The target is an archaeal FeoA family protein.

Target sequence: MHLTELLPGEFANIMEINGGSHLVQQLALRGLCPGKRVTMISGRCGPIVVKIHGESLVLGRGMAHKILVDR

Starting nanobody, numbered sequentially along its chain: ELQLVESGGGLVQAGGSLTVSCAASGRTSSILSIGWSRQAPGKERELVAGIYRGDRIRYADTVKGRFTISRDNAKNTLYLQMNSLKPEDTAMYYCAAVLLESPYDTSQYWGQGTQVTVSG

The two are predicted to dock like this:
């Protein structure tokens, strides 16, 4: 499922990031990479806010849609 | 500041039923989600069921149709009714909650777990 489909307070494992290698590396430095657990904070309207490894990350909805997760 | 205490685990035969409970105390008004996860020996912990804002409920595919999550807000208690139990349901069952700390931050709390053992 896409990251954007998570409900606030729901967590899942990141399976795949469908983006260019520079973007994938930049997100990995922030802890957003396959095999890691992410928690949805908010995203009903506007940007997606998530928590991963104790840090919060704000994503545009287009980028968040490229991230596949498994519950 | 949030405490979660599970109870109701035990030994049950395959095909049987069991209900486990989770009593929540402390900062219960900030909960975004509350639910059940389980961990069998030698396996990673997995989500079983969760209740989210707007009373939206989600189940793992492996328990859908057999398990029912519910809560009593007056008693701050979460329930998991488990029917048609199988030996593969044997695990330590954990209550977990996600609290909203700010618009950009959350905290996660876990109970100590209750053992469910399904024989047969």
């Amino acid at each position: 499922m896409h990251l954007t489909e998570l409900l606030p307070g729901e967590f899942a494992n990141i399976m795949e990031i469908n983006g260019g290698s520079h973007l994938v590396q930049q997100l990995a430095l922030r802890g957003l990479c396959p095999g890691k657990r992410v928690t949805m904070i908010s995203g009903r309207c506007g940007p997606i806010v998530v928590k991963i490894h104790g840090e919060s990350l704000v994503l545009g909805r287009g980028m968040a849609h490229k991230i596949l997760v498994d519950r | 500041e949030l405490q979660l205490v599970e109870s109701g685990g035990g030994l049950v035969q395959a095909g049987g039923s069991l209900t486990v409970s989770c009593a929540a105390s402390g900062r219960t008004s900030s909960i975004l989600s509350i639910g059940w996860s389980r961990q069998a020996p030698g396996k990673e912990r997995e989500l079983v069921a969760g209740i989210y804002r707007g009373d939206r409920i989600r189940y793992a595919d492996t328990v859908k149709g057999r398990f029912t999550i519910s809560r009593d807000n007056a008693k701050n208690t979460l329930y998991l009714q488990m029917n048609s139990l199988k030996p593969e349901d044997t695990a330590m069952y954990y209550c977990a909650a996600v609290l909203l700390e700010s618009p950009y931050d959350t905290s996660q709390y876990w109970g100590q777990g209750t053992q469910v053992t399904v024989s047969g």

All structures and binding outcomes here are computed predictions, not measurements.

Q: Is any binding penalty predicted for L32V/S33W/Y52V/D105L?

A: Yes, a large one, so the starting design remains the running best. In that design, binder Leu32, Ser33 and Tyr52 cover the target's loop from Leu7 to Glu10, with Ser33 hydrogen-bonding to the Gly9 backbone, while binder Asp105 forms a salt bridge with target Lys51. The variant has no reliable pose. Tryptophan may crowd the loop and leucine cannot pair with lysine, but no single change can be blamed.

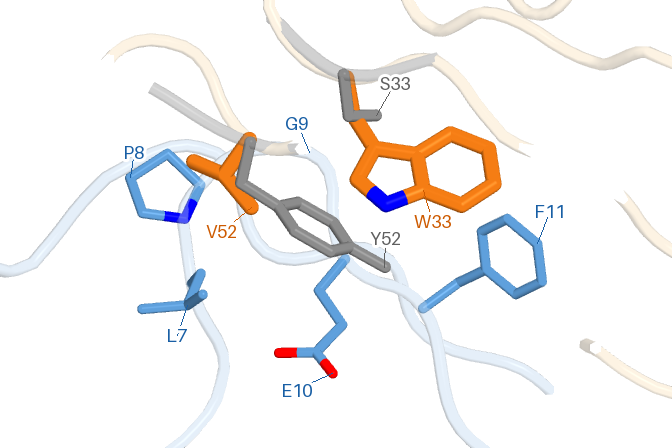
Y52V and S33W laid onto the earlier pose beside target Leu7 to Phe11, with old side chains gray, new ones orange and target residues blue. In every panel, a dashed line is a polar contact in that particular model; a bond that most other predictions lack is treated as absent in the text.

Q: In which direction, if any, does D105S move predicted binding?

A: Downward: modelled binding deteriorates, and the change is dropped. Serine is polar but lacks the negative charge that pairs binder Asp105 with target Lys51. The variant cannot be placed with confidence, which suggests that this salt bridge helps position CDR3.

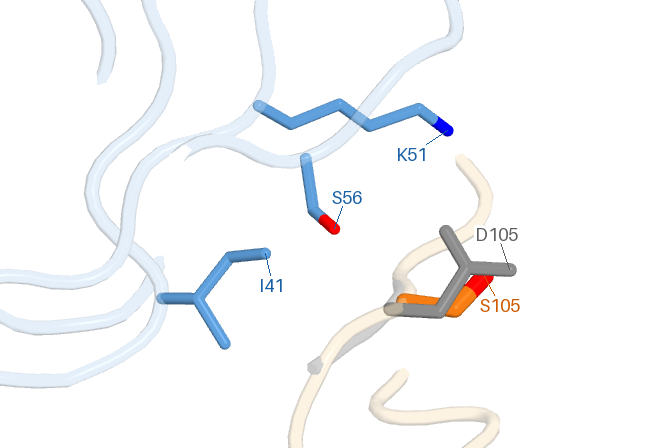
D105S beside target Ile41, Lys51 and Ser56.

Q: Is T106V expected to outperform the running best?

A: Yes, it is predicted to bind better and is carried forward. Binder Thr106, in CDR3, rests against target Ile41 and makes a backbone hydrogen bond to target Lys51. Valine keeps both contacts and also packs against Lys51. Trading a hydroxyl for a methyl probably suits the nonpolar surface formed by the isoleucine and the lysine's carbon chain.

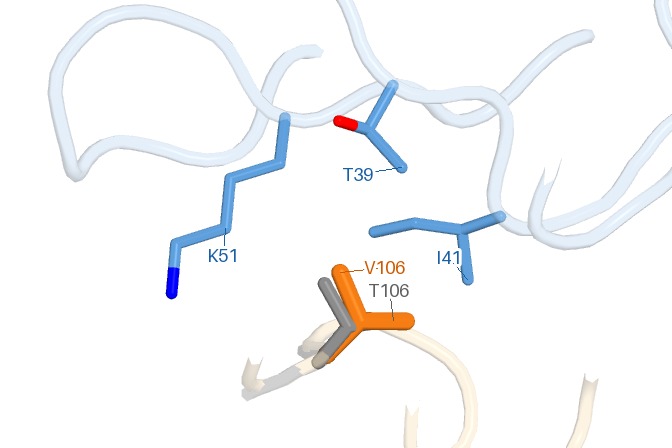
T106V beside target Thr39, Ile41 and Lys51.

Q: What is the expected binding outcome of R58Y relative to the running best?

A: Binding is likely much impaired, and the arginine stays. Binder Arg58, in CDR2, touches target Leu7 and Glu10, hydrogen-bonds to the Glu5 backbone and forms a salt bridge with Glu10. Tyrosine gives no dependable pose. Losing the charge pair apparently outweighs any relief from removing a positive charge near target Arg71.

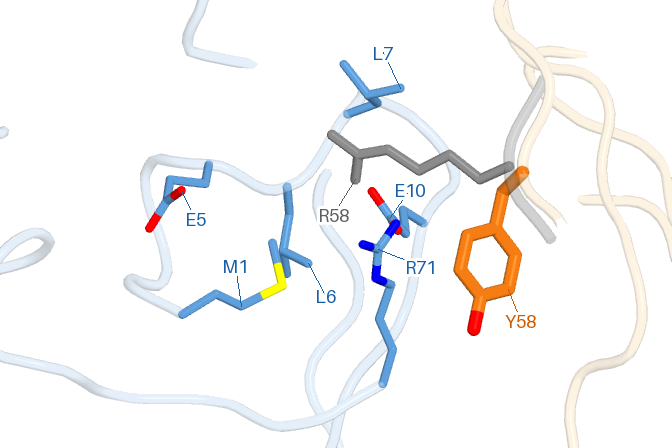
R58Y among target Glu5, Leu7, Glu10 and Arg71.

Q: What does R58L/V98H/D105Q/V106E do to modelled binding?

A: It severely impairs predicted binding and is discarded. The variant, whose position on the target is uncertain, removes the charged partners of target Glu10 and Lys51. It also puts polar side chains where binder Val98 meets target Gly9 and binder Val106 meets target Ile41. Any of these changes could contribute.

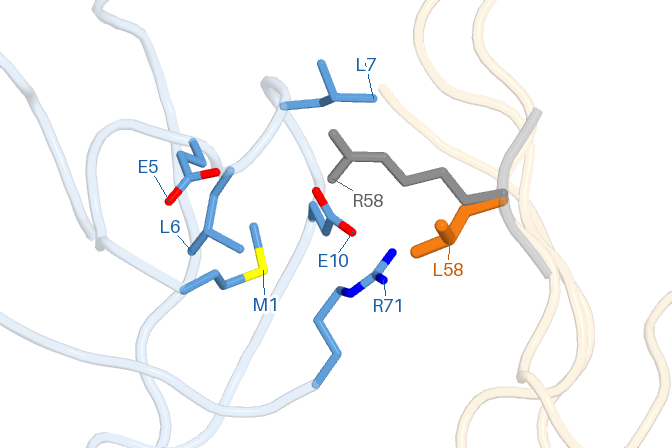
R58L laid onto the earlier pose near target Glu5, Leu7, Glu10 and Arg71.

Q: Would L32I/S33T/Y52A/V106Y be expected to compromise the binder's hold?

A: Yes, the predicted hold weakens, and the running best stands. The binder adopts a different pose. Its residues 32 and 33 leave target Pro8 and Gly9 for Glu5 and Leu7, and its Ala52 has no lasting contact. Binder Tyr106 abandons target Ile41 and Lys51, lying against Thr4 and hydrogen-bonding to Arg61 and His65. These new contacts seem not to make up for the old ones.

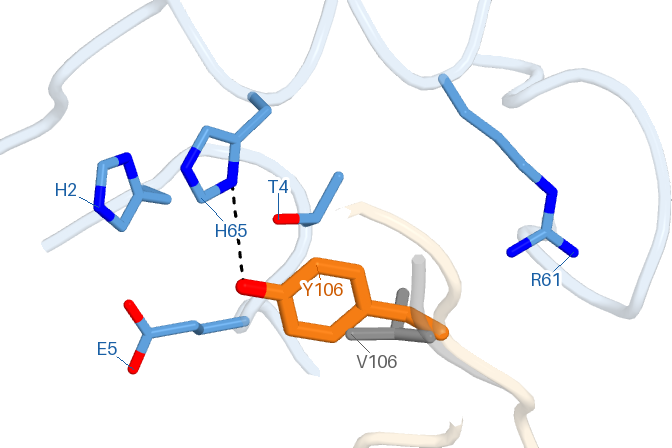
V106Y near target Thr4, Arg61 and His65, with the old binder laid onto the new pose.

Q: Does L32Y/R58K/L100E/Y104R carry a predicted binding penalty?

A: Yes, a heavy one, and it is set aside. Before the changes, binder Tyr104 lies against target Val49 with a backbone hydrogen bond to target Ser56, and binder Leu100 grazes target Ile41. Afterwards no convincing pose emerges. Charges may suit these nonpolar neighbours poorly, but their effect cannot be separated from that of a bulkier residue 32 or of lysine at 58.

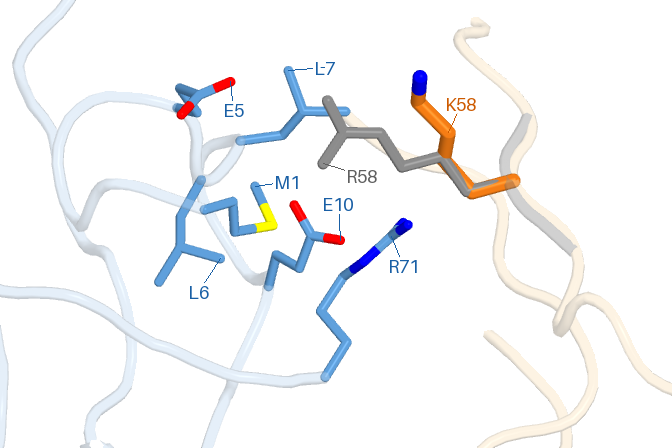
R58K laid onto the earlier pose near target Glu5, Leu7, Glu10 and Arg71.

Q: Which way, if at all, does predicted binding shift with Q108E?

A: Upward: computed binding improves, making this the running best. Binder Gln108, in CDR3, only brushes target Phe11, whereas glutamate packs against it and forms a salt bridge with target Arg37. The side chain is nearly the same size, so the added charge is the likely cause. Binder Val98 also gains contact with Phe11, and binder Arg56 no longer sits near the like charge of target Arg44.

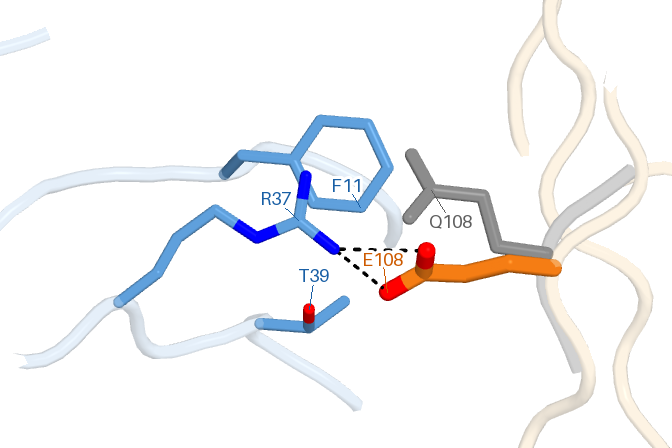
Q108E beside target Phe11, Arg37 and Thr39.

Q: With binder Glu108 in place, is R58Y predicted to outperform the running best?

A: No, it underperforms by a wide margin in the prediction and is not kept. Binder Arg58 still supplies the salt bridge to target Glu10, and replacing it again leaves no trustworthy pose. The new charge pair in CDR3 apparently cannot compensate.

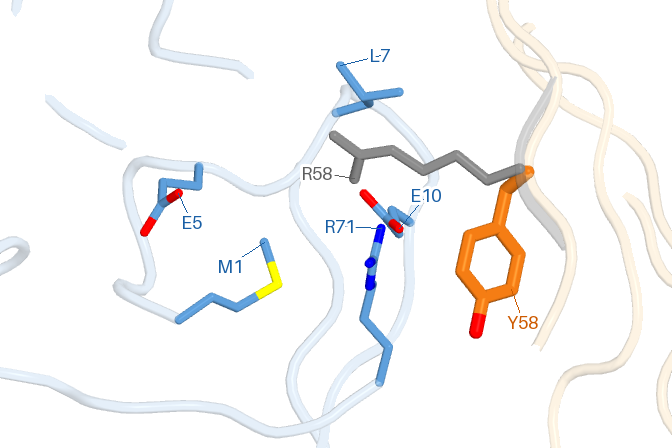
R58Y laid onto the earlier pose near target Leu7, Glu10 and Arg71.

Q: How is Y52V/D55G/R58Y/V98I expected to bind relative to the running best?

A: Predicted binding is improved, and all four changes are carried forward. Binder Tyr58 now lies against target Arg71, where two positive charges previously sat close together. Binder Arg56 takes over the salt bridge to target Glu10 and hydrogen-bonds to the Glu5 backbone, which may explain why R58Y is tolerated here.

The smaller binder Val52 keeps contact with target Glu10 but leaves Leu7 and Gly9, perhaps making room for Arg56. Binder Ile98 rests on target Gly9, and position 55 has no stable contact before or after. Target Phe11 gains binder framework residue Leu47 as a partner while losing residues 98, 108 and 110. This variant alone cannot apportion the credit.

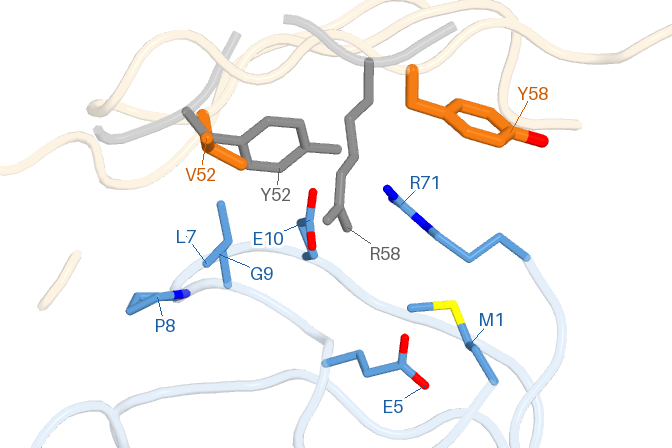
R58Y and Y52V near target Glu5, Leu7, Gly9, Glu10 and Arg71.

Q: What effect does L32T/R56S/I98L/P103M have on computed binding?

A: It greatly impairs predicted binding and is dropped. Serine cannot maintain the salt bridge from binder Arg56 to target Glu10, a plausible reason why no clear pose is found. However, the variant also alters binder Leu32 and Ile98, both on target Gly9, and binder Pro103, which skims target Ile41, Ser42 and Val49.

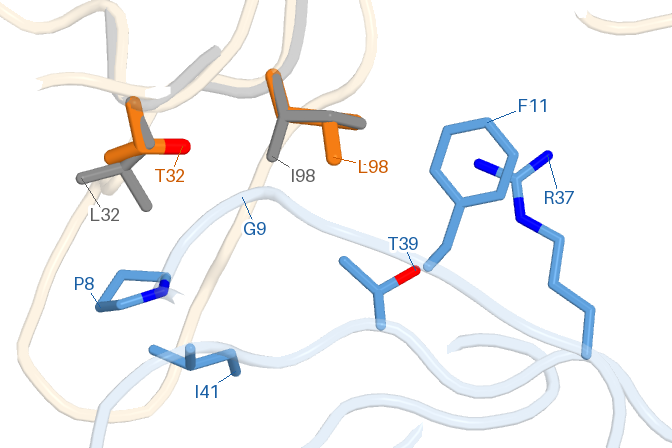
I98L and L32T laid onto the earlier pose near target Pro8, Gly9 and Phe11.

Q: Is D105E likely to loosen the binder's hold on the target?

A: Yes, the modelled hold is weaker, so aspartate stays. Glutamate preserves the salt bridge with target Lys51 and even adds a hydrogen bond to target Ser56, so the contacts do not explain the loss. The longer, more flexible side chain may be harder to fix in place.

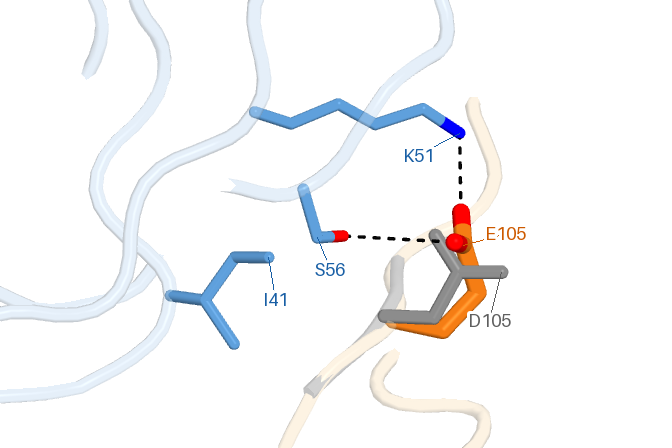
D105E beside target Ile41, Lys51 and Ser56.

Q: Is there any predicted binding penalty from R56I?

A: Yes, a steep one, and the arginine is retained. Binder Arg56 lies along target Leu7, hydrogen-bonds to the Glu5 backbone and pairs with Glu10. Isoleucine could offer only the nonpolar contact, and the variant has no reliable pose. As with the lone R58Y changes, leaving Glu10 without a positive partner appears costly.

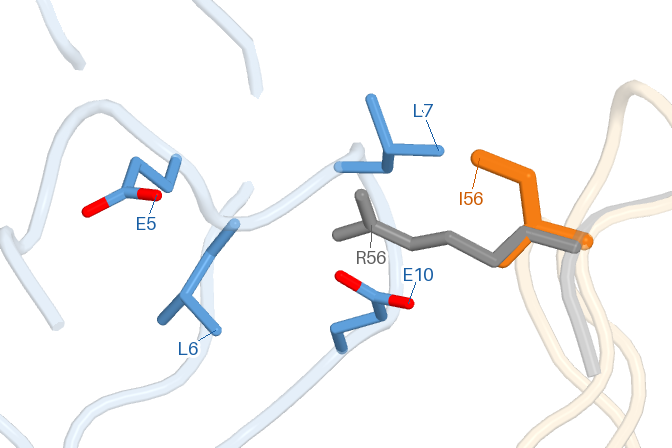
R56I laid onto the earlier pose near target Glu5, Leu6, Leu7 and Glu10.

Q: In which direction, if any, does R56T/I98L/V106W/E108D take modelled binding?

A: Sharply downward in the prediction, so the running best is unchanged. The variant cannot be placed confidently. It removes the arginine paired with target Glu10, reshapes the side chain on target Gly9, adds bulk by target Ile41 and shortens the acid that reaches target Arg37. Losing binder Arg56 might be enough, so little can be concluded about the others.

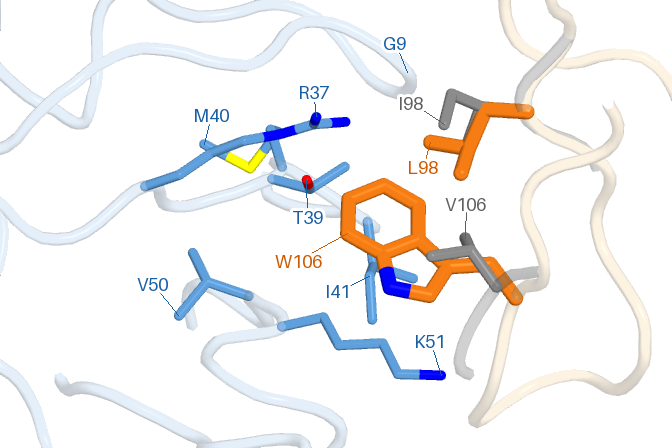
V106W and I98L laid onto the earlier pose near target Gly9, Arg37, Ile41 and Lys51.

Q: Is it fair to say that I98V beats the running best in predicted binding?

A: No, it is predicted to bind far worse, and isoleucine stays. Both side chains touch target Gly9, and the only new contact is binder Arg56 packing against target Glu10, so the contacts do not account for the drop. This reversal does show that binder Ile98 matters in the present design, perhaps because its extra carbon gives a snugger fit beside a glycine.

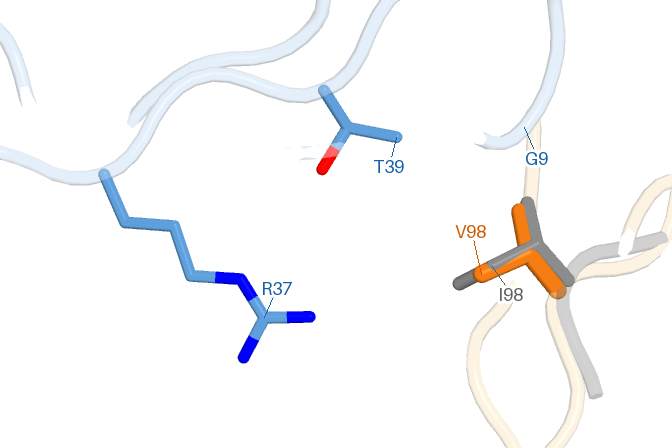
I98V beside target Gly9, Arg37 and Thr39.

Q: What binding outcome is expected for L32W?

A: Binding is likely far poorer than for the running best, which stands. Binder Leu32, in CDR1, nestles against target Pro8 and Gly9, whereas tryptophan yields no dependable pose. Its large ring system may not fit so close to the target's backbone.

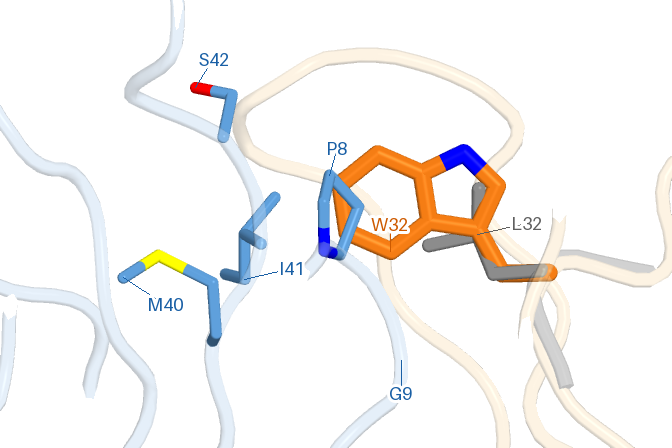
L32W laid onto the earlier pose near target Pro8, Gly9 and Ile41.

Q: What does S33A/V52Y/Y58N/E108M do to predicted binding?

A: It strongly impairs modelled binding and is not kept. Alanine lacks the hydroxyl of binder Ser33, a residue that hydrogen-bonds to target Gly9, and methionine cannot form the salt bridge with target Arg37. The variant also removes the ring against target Arg71 and restores bulk beside target Glu10. With no clear pose, these effects cannot be untangled.

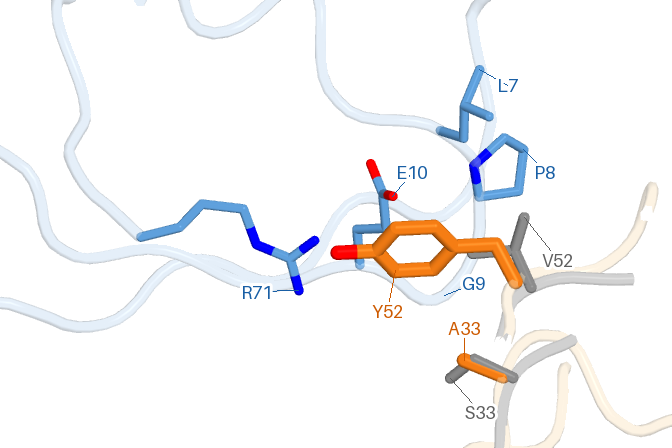
V52Y and S33A laid onto the earlier pose near target Leu7 to Glu10 and Arg71.

Q: Which design is best overall?

A: It is the one carrying Y52V/D55G/R58Y/V98I/T106V/Q108E. It is predicted to bind far better than the starting nanobody, and its interface is modelled with confidence.

Final sequence: ELQLVESGGGLVQAGGSLTVSCAASGRTSSILSIGWSRQAPGKERELVAGIVRGGRIYYADTVKGRFTISRDNAKNTLYLQMNSLKPEDTAMYYCAAILLESPYDVSEYWGQGTQVTVSG

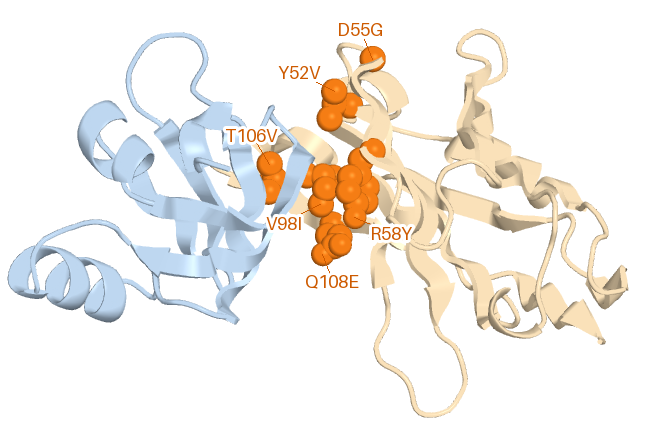
The whole final complex, with the target pale blue, the binder pale orange and the side chains that differ from the start as orange spheres.

Q: What does this target want from a binder?

A: The predictions favor an opposite charge for each of target Glu10, Lys51 and Arg37. Glu10 is served by a CDR2 arginine, first at binder position 58 and finally at 56. Lys51 is better matched by binder Asp105 than by serine or glutamate, and Arg37 by binder Glu108 than by glutamine. Binder Tyr58 can lie against target Arg71, but is favored only in the combination where Arg56 pairs with Glu10.

Around these charges, the predictions favor closely fitted aliphatic side chains on the binder: Val106 over threonine against target Ile41 and Lys51, Ile98 over valine on target Gly9, and Leu32 over tryptophan on target Pro8 and Gly9. The best design also keeps binder Ser33 hydrogen-bonded to Gly9 and binder Tyr104 against target Val49, though neither is tested alone. The changes to avoid are those that leave Glu10 or Lys51 unpaired, lengthen the acid at 105, shrink Ile98 or put a bulky ring at 32.